User: The target is the archaeal UPF0147 protein MMALV_00410: MADKIKQIADAMDMLAEDTSVPRNIRKGATDAKARLLDTKDAMDVRCAGAINILDDLANDPNIPLQARTLIWQIISQLETVAKGN

The starting nanobody, numbered sequentially along its chain, is: EVQVVESGGGLVQPGGSLRLSCAASGFTSGTTILPMGWYRQAPGNQHERVAIILGLGRTRYPDSVKGRFTISRDNAKNTGYLQMNSLKSEDTAVYYCATHAIDSGNNPYEYWGQGTQVTVSS

In silico complex, binder last:
Amino acid sequence: MADKIKQIADAMDMLAEDTSVPRNIRKGATDAKARLLDTKDAMDVRCAGAINILDDLANDPNIPLQARTLIWQIISQLETVAKGN
Amino acid sequence: EVQVVESGGGLVQPGGSLRLSCAASGFTSGTTILPMGWYRQAPGNQHERVAIILGLGRTRYPDSVKGRFTISRDNAKNTGYLQMNSLKSEDTAVYYCATHAIDSGNNPYEYWGQGTQVTVSS
Repeated sequence: MADKIKQIADAMDMLAEDTSVPRNIRKGATDAKARLLDTKDAMDVRCAGAINILDDLANDPNIPLQARTLIWQIISQLETVAKGN
Repeated sequence: EVQVVESGGGLVQPGGSLRLSCAASGFTSGTTILPMGWYRQAPGNQHERVAIILGLGRTRYPDSVKGRFTISRDNAKNTGYLQMNSLKSEDTAVYYCATHAIDSGNNPYEYWGQGTQVTVSS
């Protein structure tokens, strides 16, 4: 579980640090990571919040195709974590 | 070769309904199928996503179609559907299906169909 959360957070960092991706998308990735790591909430609530942020980014009409695909991969991993808890 | 094919478009009067289908095929062994989404584009506009269904069945819709459109998926057939009810003239567009996958080597892919025309006119 903790290793999976770290893997997901690292993927969010990769997106947040990719300068080929628009600034609003990079900021959104940072926000999603912060939401995931906010231990004040239960894991399913944290994952759902991060998923909502990421889906909004994937729906941005200016997002590069490769970034959108990475976001959907991250969302899939978050769904698995939310269900496994 | 992966193929994504939309069908079910056509001409319908305001207030009518259409059901679109999205058949995806040709994925290699070990491919994980991820979200499937429906997008539309009218001339002169950017693509607008009108529905998405995530890998575990979660759905999301923009306010412009919420309550009127319903996305579903038959995982056994790799086929997605968009039920469009209470259609309005502003729903006139080419509708595209997009599906996302990850191959056995963990490489992500996104595939788009050719589009199906939906025309809402009296």

Expert: All structures and outcomes here are computed rather than measured, with each replacement's effect inferred from the predicted interface.

User: The first round makes Ile102→Val and Asn106→Ser in the binder's CDR3. What happens?

Expert: Predicted binding is about the same, so the start remains the running best. Val102 still rests against target Gln73. Ser106 loses asparagine's hydrogen bond to that residue, while binder Pro108 gains contact with target Gln66.

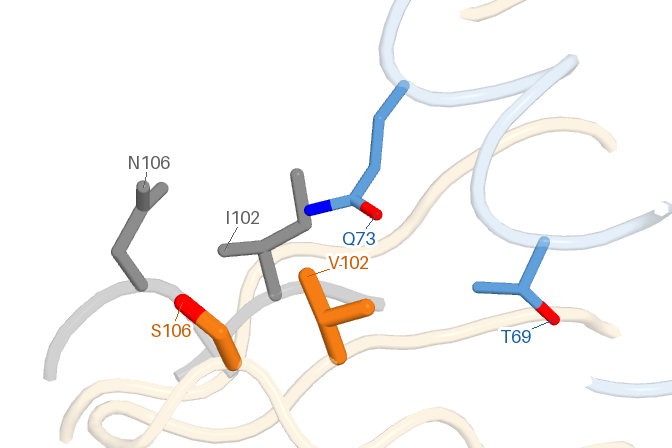
Ile102→Val and Asn106→Ser, with old side chains gray, new ones orange, and target Thr69 and Gln73 blue. Dashes in these pictures mark polar contacts in a single prediction; some don't hold up in repeat predictions, and the text doesn't count them.

User: What about Leu56→Glu in CDR2?

Expert: The modelled interaction gets weaker, and leucine stays. It lies against target Glu79 and Lys83. The variant cannot be placed reliably, so its contacts offer no explanation.

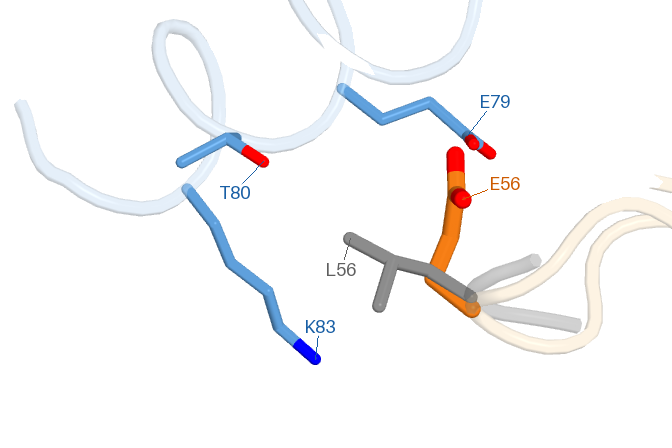
Leu56→Glu laid onto the earlier pose, beside target Glu79, Thr80 and Lys83.

User: And Arg58→Trp in CDR2, with Ile102→Val?

Expert: This pair is predicted to bind better and becomes the running best. Arg58 hydrogen-bonds to target Asn52, whereas Trp58 covers target Ile51, Asp55 and Glu79. New backbone hydrogen bonds link CDR2 to target Glu79 and Lys83, while Val102 only grazes the target. The broad ring plausibly helps, though this round does not isolate it.

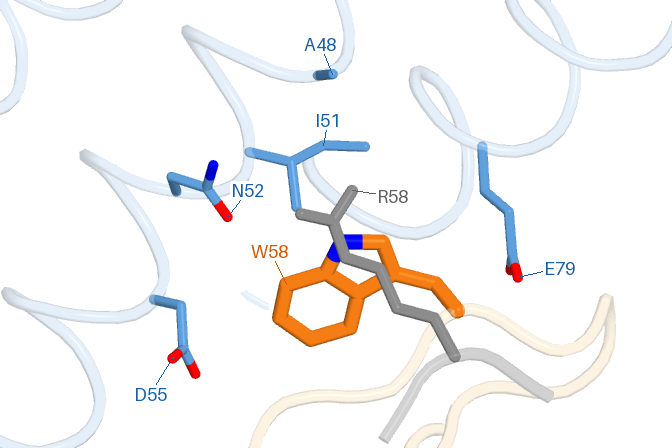
Arg58→Trp among target Ile51, Asn52, Asp55 and Glu79.

User: What do Leu56→Gln and Trp58→Tyr do?

Expert: They weaken the modelled interaction and are dropped. Gln56 hydrogen-bonds to target Lys83 and Tyr58 to target Asn52, but the smaller ring no longer covers Asp55 and Glu79. Binder Leu34 and Leu54 also leave target Trp72. The added polar bonds apparently cannot offset the lost packing.

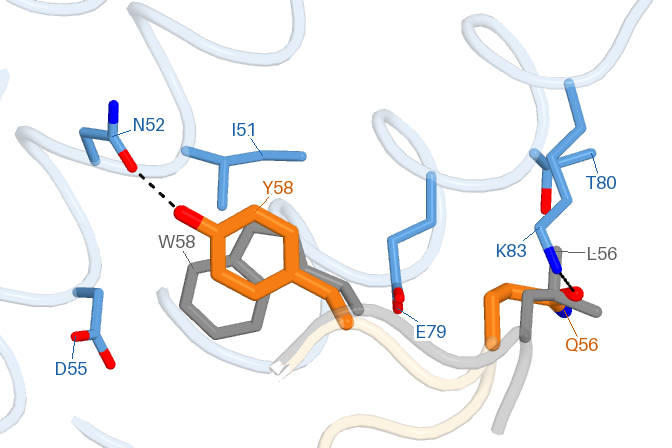
Leu56→Gln and Trp58→Tyr near target Ile51, Asn52, Glu79 and Lys83.

User: Suppose Pro35→Val in CDR1 accompanies Leu56→Glu.

Expert: The modelled interaction gets stronger, and both carry forward. Val35 meets target Trp72 as proline does. Glu56 gives up leucine's contacts and merely brushes target Lys83, while binder Leu54 and Trp58 reach target Ser76 and Ile75, respectively. Glutamate fares worse alone on the starting design, so its effect may depend on its neighbours, or valine may outweigh it.

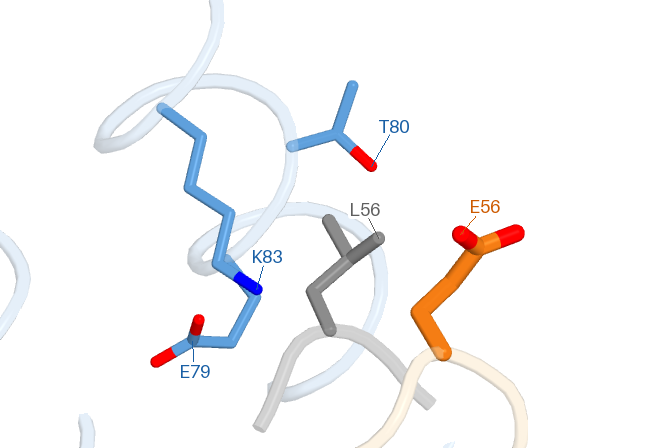
Leu56→Glu beside target Glu79, Thr80 and Lys83.

User: How about Gly55→Leu in CDR2 and Gly105→Ser in CDR3?

Expert: Predicted binding hardly changes, and neither is kept. These positions make no lasting contact with the target before or after, which may explain their tolerance.

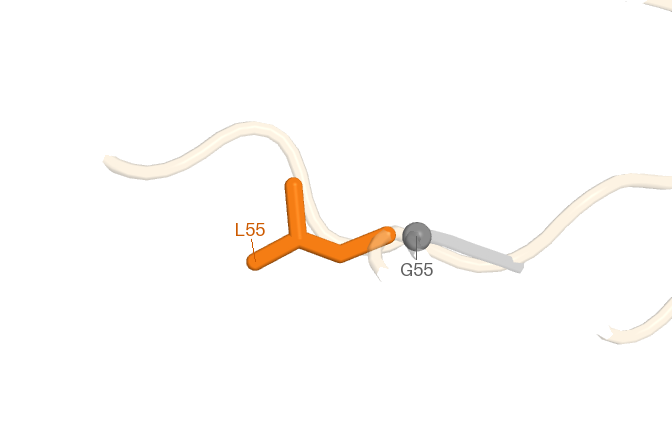
Gly55→Leu, with no target residue close enough to draw.

User: This round combines Leu54→Ala, Gly55→Leu and Pro108→Gly.

Expert: Predicted to bind better, the trio joins the running best. Ala54 gives up most of leucine's contact with target Ile75 and Ser76, and Leu55 has no steady partner. Gly108 trades packing against target Leu65, Gln66 and Thr69 for a backbone hydrogen bond to Gln66. Binder Trp58 shifts from target Ile51 and Asp55 to Trp72 and Ser76, perhaps using space that alanine frees.

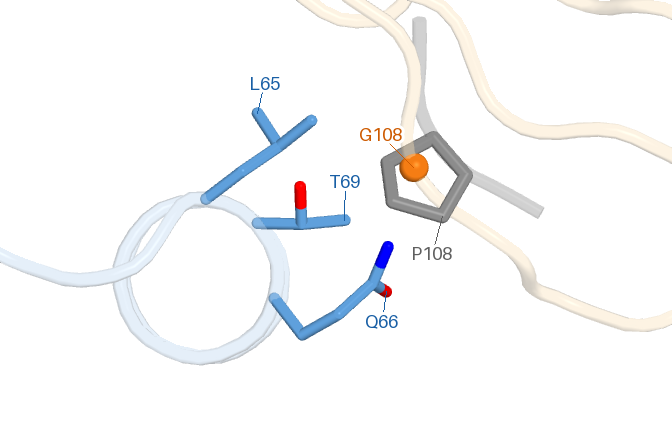
Pro108→Gly beside target Leu65, Gln66 and Thr69.

User: What follows from Ile52→Val and Arg60→Tyr in CDR2?

Expert: The design is predicted to bind far worse and is discarded. In the running best, Ile52 touches target Trp72, while Arg60 hydrogen-bonds to target Asn52 and forms a salt bridge with Asp55. Losing either reach or charge could matter, but the variant's placement is too uncertain to tell.

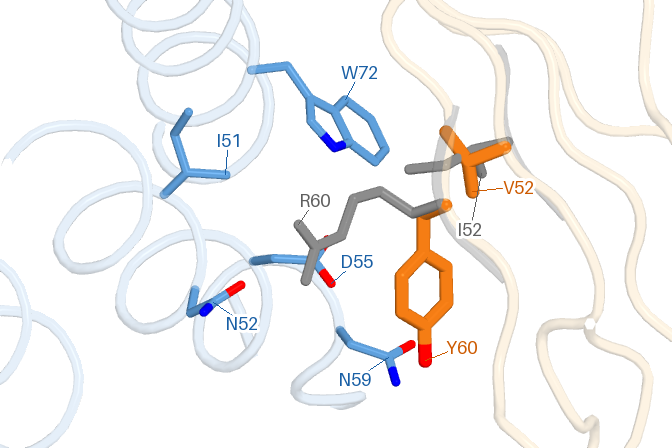
Ile52→Val and Arg60→Tyr laid onto the earlier pose, near target Asn52, Asp55 and Trp72.

User: And Trp58→Ala alone?

Expert: The modelled interaction gets much weaker, so tryptophan stays. It spans target Trp72, Ile75, Ser76 and Glu79 and hydrogen-bonds to Ser76. Alanine reaches only Glu79, suggesting that a methyl group leaves too much of this helix uncovered.

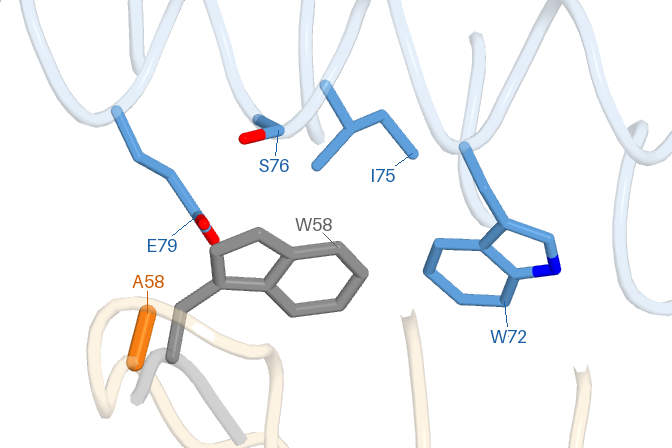
Trp58→Ala facing target Trp72, Ile75, Ser76 and Glu79.

User: What about Trp58→Arg?

Expert: It too is predicted to bind far worse and is set aside. Arginine forms a salt bridge with target Glu79 but loses tryptophan's other partners. Length and charge seem a poor substitute for a broad aromatic face here.

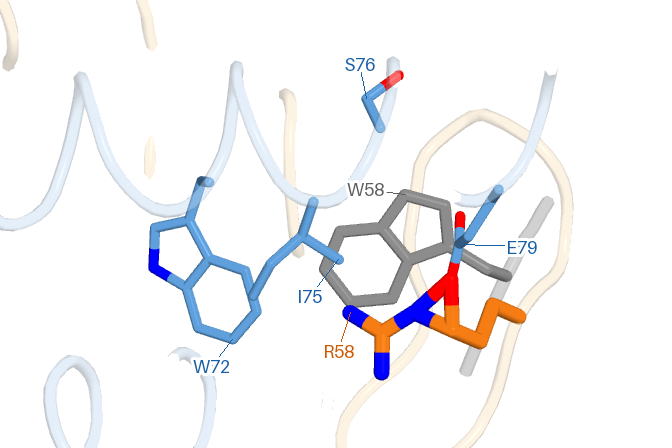
Trp58→Arg facing target Trp72, Ile75, Ser76 and Glu79.

User: What does Gly108→Pro do?

Expert: It strengthens the modelled interaction, and proline returns to the running best. Its ring again sits against target Leu65, Gln66 and Thr69, replacing glycine's backbone hydrogen bond, and may also stiffen the loop. The earlier trio's gain therefore probably comes from Ala54, Leu55 or both.

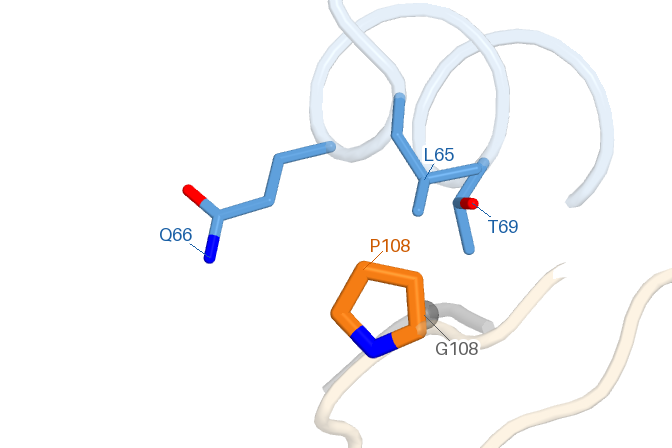
Gly108→Pro beside target Leu65, Gln66 and Thr69.

User: How do Ile52→Thr and Glu56→Ser fare?

Expert: Predicted binding is far worse, and neither is kept. Ile52 contacts target Trp72 and Glu56 now hydrogen-bonds to target Ser76, but the variant has no dependable structure for comparison. Both rounds that alter Ile52 fare badly, hinting that its hydrophobic bulk matters, although neither isolates it.

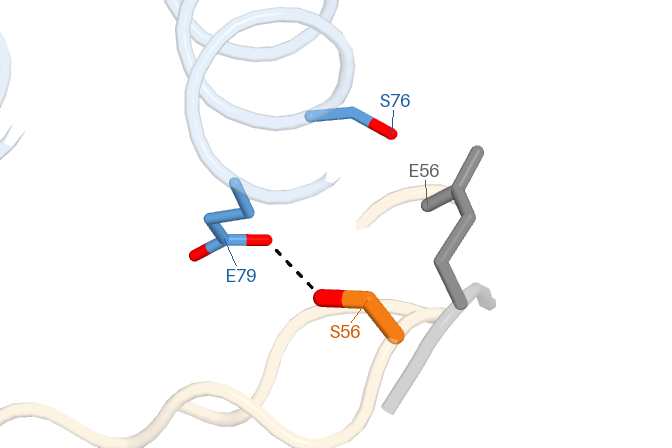
Glu56→Ser near target Ser76 and Glu79.

User: And Arg60→Lys?

Expert: The modelled interaction gets weaker, so arginine remains. Lysine forms salt bridges with target Asp55 and Asp56 but lacks arginine's hydrogen bond to Asn52 and its packing against Asp55. Nearby contacts shift too. Arginine's flat, branched tip seems to offer more than charge alone.

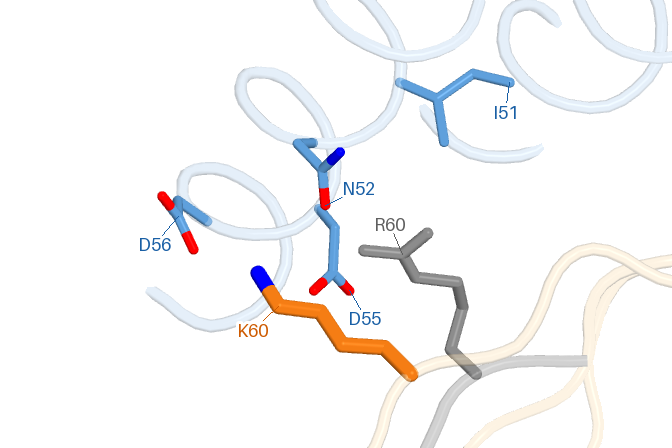
Arg60→Lys among target Ile51, Asn52, Asp55 and Asp56.

User: What happens with Val35→Pro plus His100→Ala in CDR3?

Expert: The modelled interaction stays about level, and the running best stands. Pro35 keeps the contact with target Trp72, whereas Ala100 loses it and just skims target Thr69. Binder Leu34 and Ala54 now meet Trp72, possibly compensating.

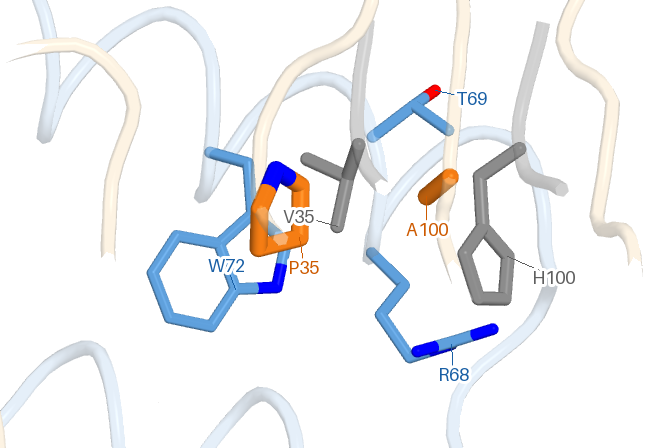
Val35→Pro and His100→Ala near target Arg68, Thr69 and Trp72.

User: How about Val35→Asn?

Expert: Asparagine is predicted to bind worse, so valine stays. Both touch target Trp72, but with asparagine present, binder Trp58 loses its own contact with that ring. A polar amide probably suits this hydrophobic cluster less well.

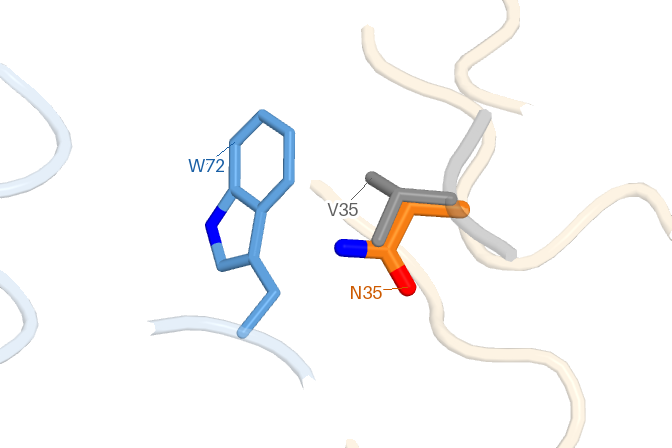
Val35→Asn beside target Trp72.

User: And Leu34→Ile in CDR1?

Expert: Little changes in predicted binding, and leucine is retained. Leucine leans on target Gln73, while isoleucine lightly brushes Thr69 and Trp72. Binder Glu56 gains packing against target Ser76. Either hydrophobic shape seems acceptable.

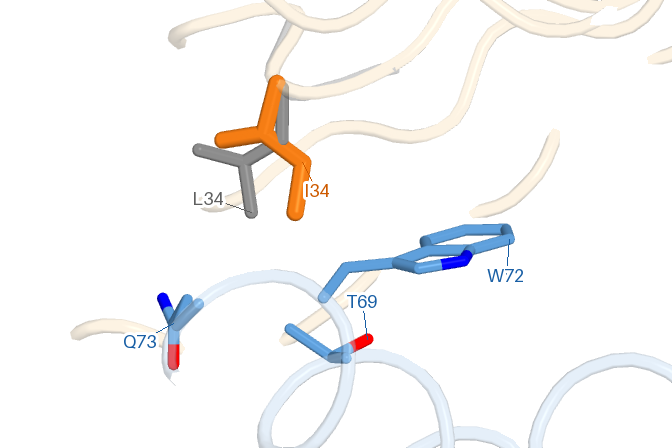
Leu34→Ile near target Thr69, Trp72 and Gln73.

User: Which design is best overall, and what does this target want?

Expert: The best carries Pro35→Val, Leu54→Ala, Gly55→Leu, Leu56→Glu, Arg58→Trp and Ile102→Val, and is predicted to bind far better than the start, with a confidently modelled interface: EVQVVESGGGLVQPGGSLRLSCAASGFTSGTTILVMGWYRQAPGNQHERVAIIALEGWTRYPDSVKGRFTISRDNAKNTGYLQMNSLKSEDTAVYYCATHAVDSGNNPYEYWGQGTQVTVSS

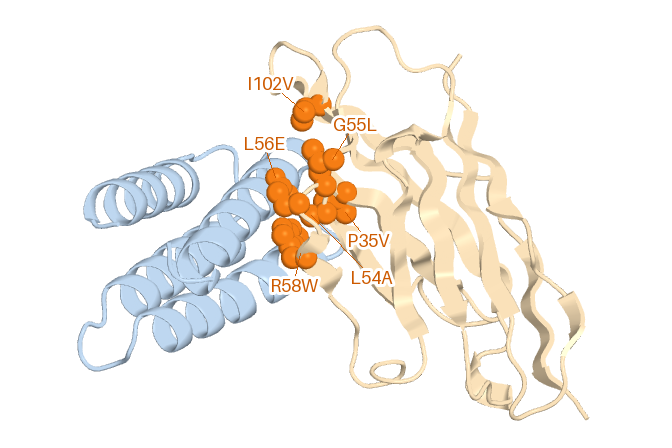
The final complex, with the target pale blue, the binder pale orange and side chains that differ from the start as orange spheres.

The predictions favor hydrophobic coverage of the target helix around Trp72. On the binder, that means tryptophan at 58, a compact nonpolar residue at 35 and probably isoleucine at 52, perhaps with a small residue at 54 to leave room. They also favor arginine at 60 against target Asn52 and Asp55, and proline at 108 against target Leu65, Gln66 and Thr69. Binder Arg49 and Glu110 add salt bridges to target Asp55 and Arg68, respectively, though no round tests them.

The predictions disfavor alanine or arginine at 58, asparagine at 35, lysine at 60 and glycine at 108. On this surface, a new hydrogen bond or salt bridge seldom appears to repay lost packing.